Interviewer: How does an antibody grip a helical surface where greasy side chains lie among charged ones, which are costly to bury without partners? That is the problem posed by the flagellar secretion chaperone FliS from Nitrospirota.

The target sequence is: MKNEAVTQYRENNIASASPEETVLMLYNGAIKFLRDALGEVGRNTENKIILIDKSLKIIEYLQSCLNMEKGGEIAHNLNDLYDYIMVQITRANFKNDATMINEVIRLLLPIRDAWAEICRKGSRKPSPLPYGGKSEEAQSTKKIAVSV

The starting antibody Fv is: VH: DVQLQESGPSLVKPSQTLSLTCSVTGDAMRVFFWSWIRKFPGNRLEYMGYVDDLGNAYYNPSLKSRISITRDTSKNQYYLDLNSVTTEDTATYYCANESFTYWGQGTLVTVSA VL: DIVLTQSPATLSVTPGNSVSLSCRASQSVILFLHWYQQKSHESPRLLIKFVSILDSGIPSRFSGSGSGTDFTLSINSVETEDFGMYFCQQGLLFPDTFGGGTKLEIK

Predicted complex (target, then binder):
């Protein structure tokens, strides 16, 4: 049970969400955990670390779900971004630096907005989505939920 | 849709404080960070800074102690104060959301004696 | 600060021809390289986000490419409405920075 943050977030938002809506929900969750962690900087370091780790776990899950074979260049770019973001989250946590936490949120928001646009339009057909090959993604999601 | 509109004076004297307001209408839930950008004569764009939805502000080091960005979420308004202006601060000022997908119309501020 | 250098400063083109605009970053911006169009007396308009993704409502004659520090905006079959200023922008490292712009004008 390595992805408690993802499992907790999914259980709280179980509705019949599409794969794209699930990705959007995970972005929202990662951002929310980072924002909550900002509130703990200088107040409760242990809780800050827990919240940052939950966000980190969501980013790890998003990376693991990428369809690198069918997702094309977008999947590769997102994979590189997630590597970068995970490094920055780890640095922000070690330095206890609210500015660095906020900078990670600032990187995540435009990408989250792009996913929200996809969900609002329902435009799955003409765009190759980096998470479109769902058999492995769906399997991973089920494993995480069961293993909690 | 989200709409952003800048308002404030078009003429400010040197050494005074430039104060601008960004009003957000429409689906305000789509705007998370509120940025100020300015465009100088000669088409140079400068990112001035932003305020997040928790009220924390972050500024371009080039503007350091001269700049203040604040918000009033009850009014969906965001404010820019730039202190001790000089003629070099003459520019068109824009507000924008975090991804720069929504921009205000821009307001030209001239700093002149 | 990450410096973005755009070239050429001015590009004259006859409508119907294709053009490419260059943006070079002083260090890698991963995928946080975006392109904007600004016409006279208008606000900047996002064209391409994350190197190669067209923003909603942007015509398919626009495309973006590049990697590392070198990026290109391409316009296939320029139309009269395309004339104006084009800026690249990086959003990886605060403060965000913009290129100096390329003016696309009628030949």
């Amino acid at each position: 049970m390595k992805n408690e943050a993802v499992t907790q977030y999914r259980e709280n938002n179980i509705a019949s969400a599409s794969p794209e809506e699930t990705v959007l929900m995970l972005y929202n969750g990662a951002i929310k955990f980072l924002r909550d962690a900002l509130g703990e900087v200088g107040r409760n370091t242990e809780n800050k670390i827990i919240l940052i780790d939950k966000s980190l776990k969501i980013i790890e899950y998003l990376q693991s779900c990428l369809n690198m074979e069918k997702g094309g260049e977008i999947a590769h770019n997102l994979n590189d971004l997630y590597d970068y973001i995970m490094v920055q989250i780890t640095r922000a946590n070690f330095k206890n630096d609210a500015t660095m936490i906020n900078e990670v949120i600032r990187l995540l928001l435009p990408i989250r907005d792009a996913w929200a646009e996809i969900c609002r339009k329902g435009s799955r057909k003409p765009s190759p989505l980096p998470y479109g090959g769902k058999s492995e993604e769906a399997q991973s999601t089920k494993k995480i939920a069961v293993s909690v | 849709d989200v709409q952003l509109q800048e308002s404030g004076p078009s003429l400010v004297k040197p050494s005074q404080t430039l104060s601008l307001t960004c009003s957000v209408t429409g689906d305000a839930m789509r705007v998370f960070f509120w940025s100020w950008i300015r465009k100088f004569p000669g088409n140079r764009l400068e990112y001035m800074g932003y305020v997040d939805d928790l009220g924390n502000a972050y500024y371009n080091p080039s503007l350091k102690s001269r700049i203040s960005i604040t918000r009033d979420t009850s009014k969906n308004q965001y404010y820019l104060d730039l202190n001790s202006v000089t003629t070099e601060d003459t520019a068109t000022y824009y507000c924008a959301n975090e991804s720069f997908t929504y921009w205000g119309q821009g307001t030209l501020v001239t700093v002149s004696a | 600060d990450i410096v973005l250098t755009q070239s050429p400063a001015t590009l004259s083109v006859t409508p119907g021809n294709s053009v490419s605009l260059s943006c070079r970053a002083s260090q890698s911006v991963i995928l946080f390289l975006h392109w904007y169009q600004q016409k006279s007396h208008e606000s900047p308009r996002l064209l391409i986000k994350f190197v190669s993704i067209l923003d909603s409502g942007i015509p398919s004659r626009f495309s973006g490419s590049g990697s590392g520090t070198d990026f290109t905006l391409s316009i296939n079959s320029v139309e009269t409405e395309d004339f104006g200023m084009y800026f690249c922008q990086q959003g990886l490292l605060f403060p965000d920075t913009f290129g100096g712009g390329t003016k696309l004008e009628i030949k």

Designer: Nothing here comes from an assay; all structures and effects on binding are a model's predictions. Numbering is sequential along each chain, not by an antibody scheme.

Interviewer: Is heavy-chain Y50E, in CDR-H2, likely to gain or lose affinity?

Designer: It is predicted to lose a great deal. The tyrosine hydrogen-bonds to target N102 and E103 and rests against R106. The mutant has no reliable pose, but losing the ring and placing an acid near target E103 may both hurt.

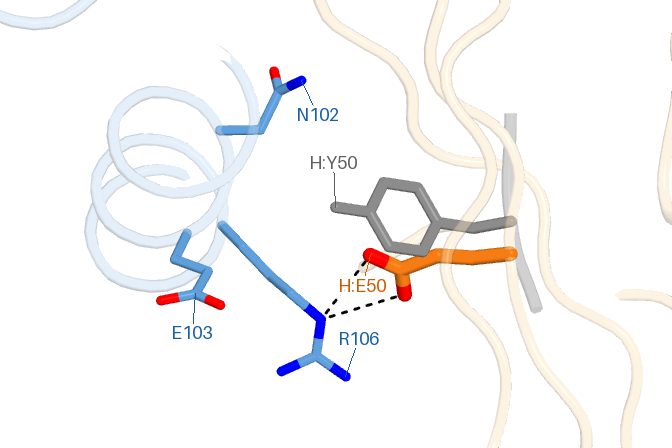
Heavy-chain Y50E beside target N102, E103 and R106, with the old side chain gray, the new one orange and target residues blue. These views use one predicted model apiece and draw its polar contacts as dashes; the text goes by what most predictions agree on, which may be fewer bonds.

Interviewer: Up, down or flat after heavy-chain Y50Q?

Designer: Predicted binding is down, again without a trustworthy pose. Glutamine is neutral, which suggests that charge is not the whole problem and the ring matters.

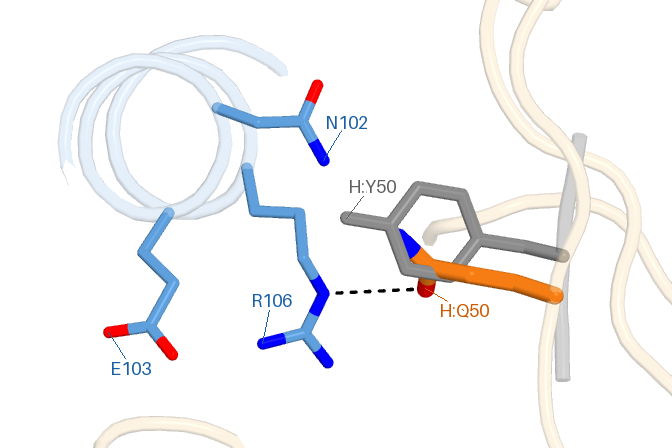
Heavy-chain Y50Q with target N102, E103 and R106.

Interviewer: What do light-chain K49I and L93I do to the strength of the complex?

Designer: They are predicted to weaken it greatly. The framework lysine forms a salt bridge with target E117, which isoleucine cannot, while the CDR-L3 leucine only grazes target Y84 and R106. With two swaps and an uncertain pose, neither takes the blame alone.

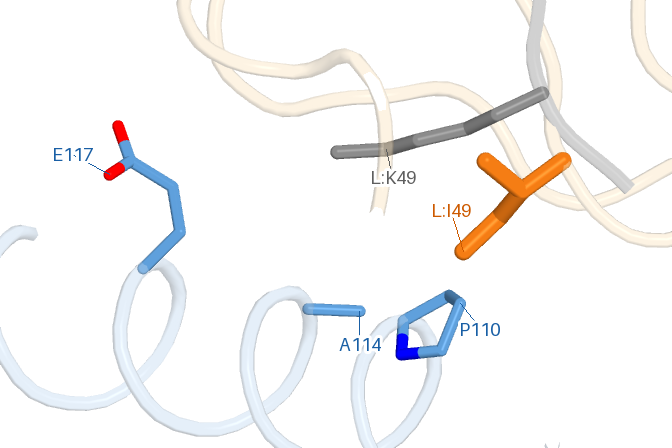
Light-chain K49I with target P110, A114 and E117.

Interviewer: Is light-chain L93F stronger or weaker than the current lead?

Designer: Much weaker, by prediction, with no dependable pose. The leucine's glancing contacts hardly explain that, though a rigid ring may not fit this loop. The starting design stays.

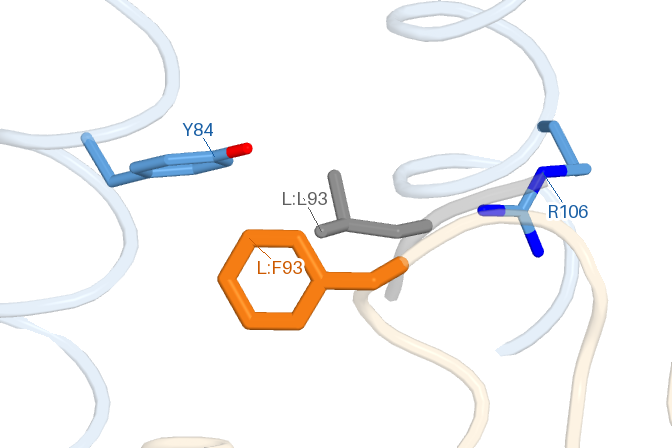
Light-chain L93F with target Y84 and R106.

Interviewer: How does heavy-chain Y58N affect recognition?

Designer: Predicted recognition improves greatly, making this the current lead. The CDR-H2 tyrosine lies against target T99 and N102; asparagine keeps the T99 contact and hydrogen-bonds to E103. Heavy-chain D52 gains a hydrogen bond to target N102, while heavy-chain Y50 trades its own for packing. The small amide seems to allow a better polar network, outweighing lost contacts with target P110 and L107 elsewhere.

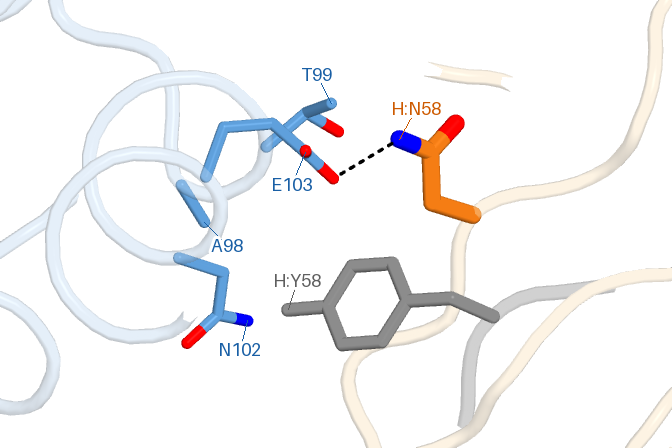
Heavy-chain Y58N with target A98, T99, N102 and E103.

Interviewer: Should light-chain F94H gain or lose affinity?

Designer: Neither; affinity is expected to hold. Either ring at this CDR-L3 position leans on target E103, and histidine adds no hydrogen bond. The swap is not kept.

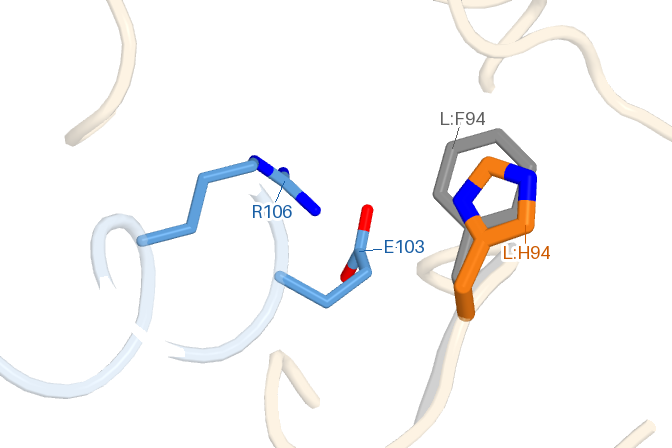
Light-chain F94H with target E103 and R106.

Interviewer: And light-chain S52D together with F94H: up, down or flat?

Designer: Flat in the prediction, although the pose differs. Neither serine nor aspartate at the CDR-L2 position holds a steady contact, and the histidine now leaves target E103, so that contact may be dispensable. The current lead stands.

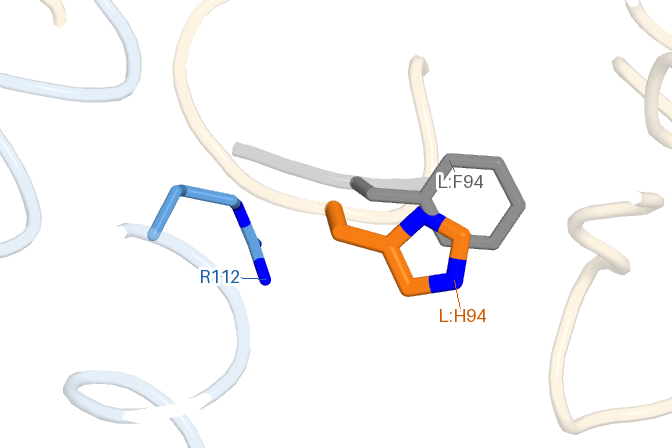
Light-chain F94H with target R112, the old binder laid onto the new pose.

Interviewer: What do light-chain D55E and L93K do to the complex?

Designer: They strengthen it in the model, and both join the current lead. The contacts don't explain why. In CDR-L2, an aspartate with no steady contact becomes a glutamate near the like-charged target E117, and lysine merely brushes target Y84, as leucine does. Neither swap can be credited alone.

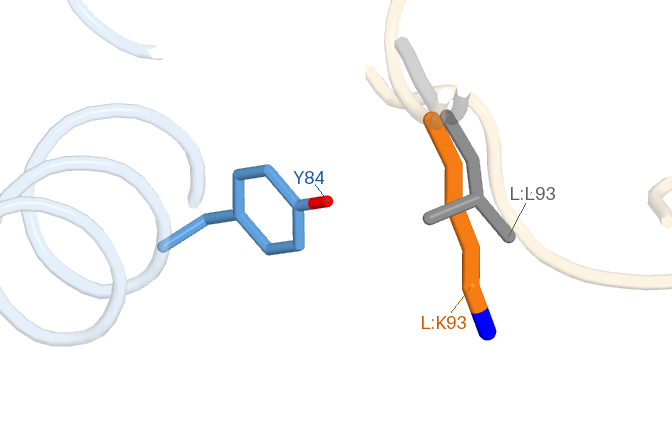
Light-chain L93K with target Y84.

Interviewer: Is the mutant with light-chain F32L and F50Y stronger or weaker?

Designer: It is predicted to be about on par, and is not kept. In CDR-L1, leucine retains target L81 but loses L107 and I111. In CDR-L2, tyrosine still covers target P110 and I111 and adds a hydrogen bond to the I111 backbone. Loss and gain may cancel.

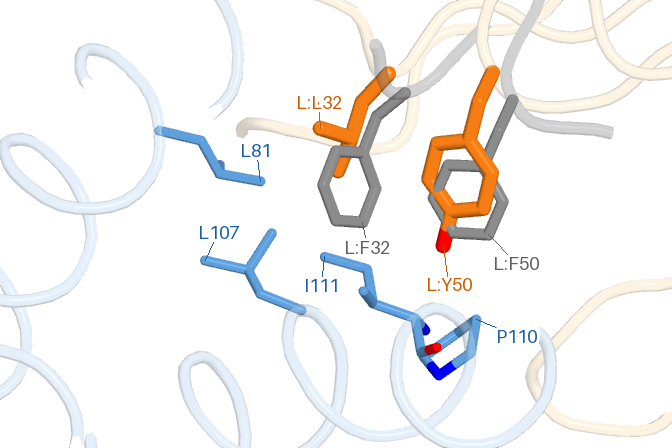
Light-chain F32L and F50Y with target L81, L107, P110 and I111.

Interviewer: Can you help me understand how heavy-chain F32Y affects recognition?

Designer: Modelled recognition looks essentially the same, so phenylalanine stays. Both CDR-H1 rings sit against target R35 and L109, and the hydroxyl finds no partner. Heavy-chain E98 picks up target L109 without evident benefit.

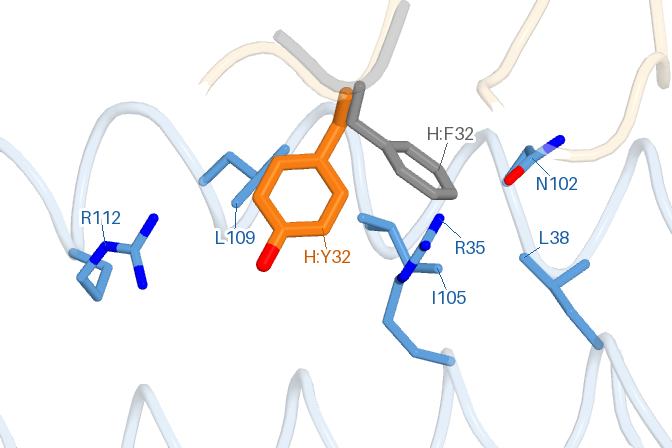
Heavy-chain F32Y with target R35, I105, L109 and their neighbours.

Interviewer: Is heavy-chain F33L likely to gain or lose affinity?

Designer: Neither; predicted affinity holds, as does the current lead. This CDR-H1 phenylalanine touches target N102, I105, R106 and L109, whereas leucine reaches only R106, with heavy-chain E98 meeting target L109. A smaller hydrophobic residue apparently suffices.

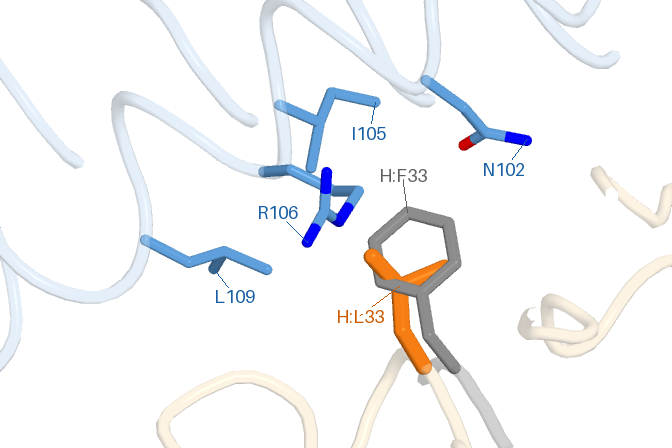
Heavy-chain F33L with target N102, I105, R106 and L109.

Interviewer: Which way does binding go after heavy-chain F33D?

Designer: Far down, by prediction, and no convincing pose emerges. Although target R106 is nearby, the ring also covers target I105 and L109, where a short, charged side chain would probably shed water for little return.

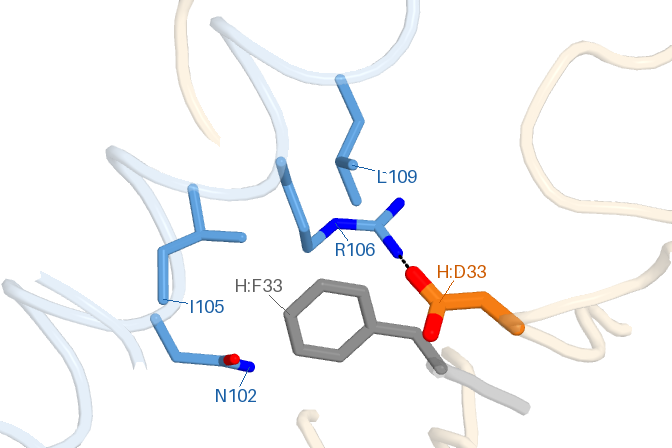
Heavy-chain F33D with target N102, I105, R106 and L109.

Interviewer: What do heavy-chain Y50F and light-chain D96N do to the complex's strength?

Designer: Nothing notable is predicted, and neither is kept. Phenylalanine retains target N102 but loses E103 and R106. In CDR-L3, the salt bridge to target R106 becomes a hydrogen bond. New hydrogen bonds may compensate: the backbones of light-chain G91 and L92 reach that arginine, and heavy-chain N58 reaches the target T99 backbone.

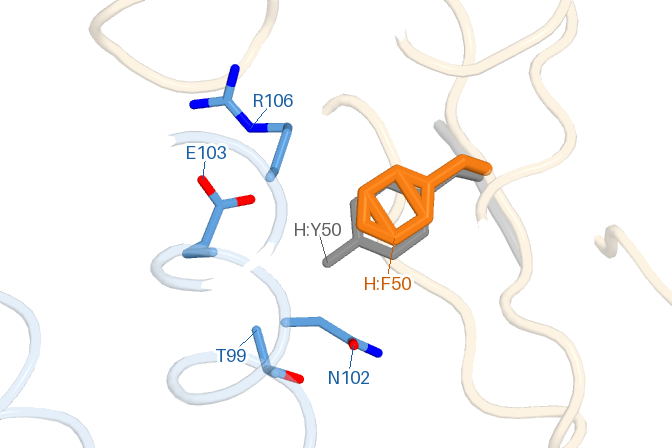
Heavy-chain Y50F with target T99, N102, E103 and R106.

Interviewer: Is light-chain D96F a stronger or weaker binder?

Designer: Far weaker in the model. The salt bridge to target R106 gives way to simple packing, probably leaving that charge poorly satisfied. The pose shifts too: the light chain gains contacts with target E73, L78 and L81, but heavy-chain rings lose packing against target N102 and I105.

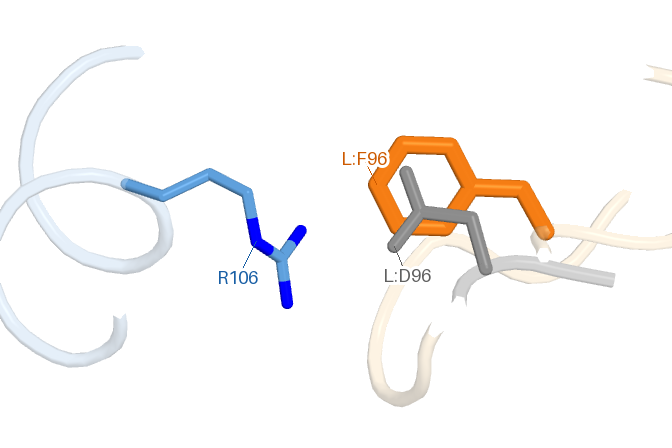
Light-chain D96F with target R106.

Interviewer: What happens to recognition with heavy-chain Y50N?

Designer: Predicted recognition suffers badly. Asparagine keeps none of tyrosine's contacts with target N102, E103 and R106, and heavy-chain N58 loses its bond to target E103. New light-chain backbone bonds to target R106 don't rescue it. The ring seems to support the surrounding network.

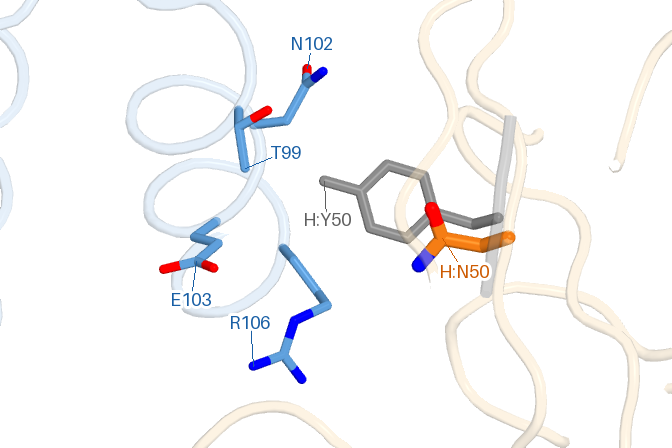
Heavy-chain Y50N with target T99, N102, E103 and R106.

Interviewer: Would heavy-chain F32W with N56F gain or lose affinity?

Designer: Neither, according to the prediction, so they are not kept. Tryptophan adds target I31 and I105 to R35 and L109, and the CDR-H2 phenylalanine adds target L38 to A98. More contact need not mean better predicted binding.

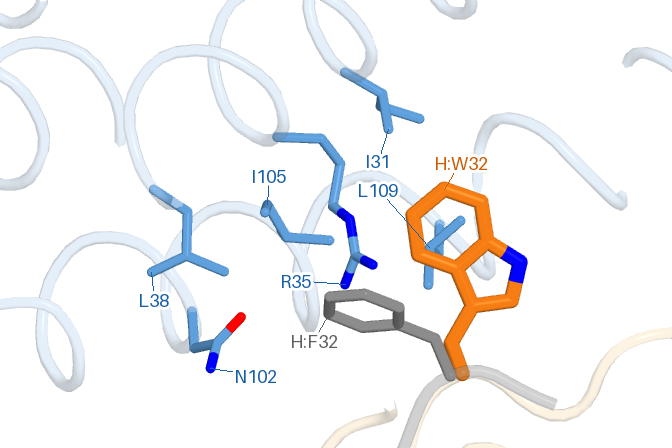
Heavy-chain F32W with target I31, R35, L38, N102, I105 and L109.

Interviewer: Which design comes out best overall?

Designer: The one carrying heavy-chain Y58N and light-chain D55E and L93K. It is predicted to bind far better than the start, with a confidently modelled interface.

Its sequence is: VH: DVQLQESGPSLVKPSQTLSLTCSVTGDAMRVFFWSWIRKFPGNRLEYMGYVDDLGNANYNPSLKSRISITRDTSKNQYYLDLNSVTTEDTATYYCANESFTYWGQGTLVTVSA VL: DIVLTQSPATLSVTPGNSVSLSCRASQSVILFLHWYQQKSHESPRLLIKFVSILESGIPSRFSGSGSGTDFTLSINSVETEDFGMYFCQQGLKFPDTFGGGTKLEIK

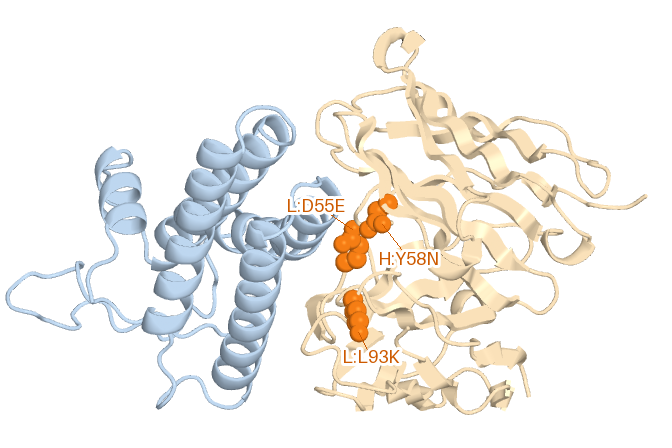
The whole final complex, with the target pale blue, the binder pale orange and side chains that differ from the start as orange spheres.

Interviewer: So what does this target want from a binder?

Designer: The predictions favor rings and polar partners around target N102, E103 and R106: an aromatic at heavy-chain 50, a small amide at heavy-chain 58 and a hydrophobic residue at heavy-chain 33. Light-chain 96 suits aspartate, with asparagine tolerated alongside heavy-chain Y50F.

Around that core, the modelled interface uses a ring at heavy-chain 32, nonpolar packing from light-chain 32 and 50, and salt bridges from heavy-chain D53 to target R35 and light-chain K49 to target E117. Light-chain E55 and K93 are favored as a pair.

The predictions argue against nonaromatic polar residues at heavy-chain 50, aspartate at heavy-chain 33, phenylalanine at light-chain 93 or 96, and paired isoleucines at light-chain 49 and 93.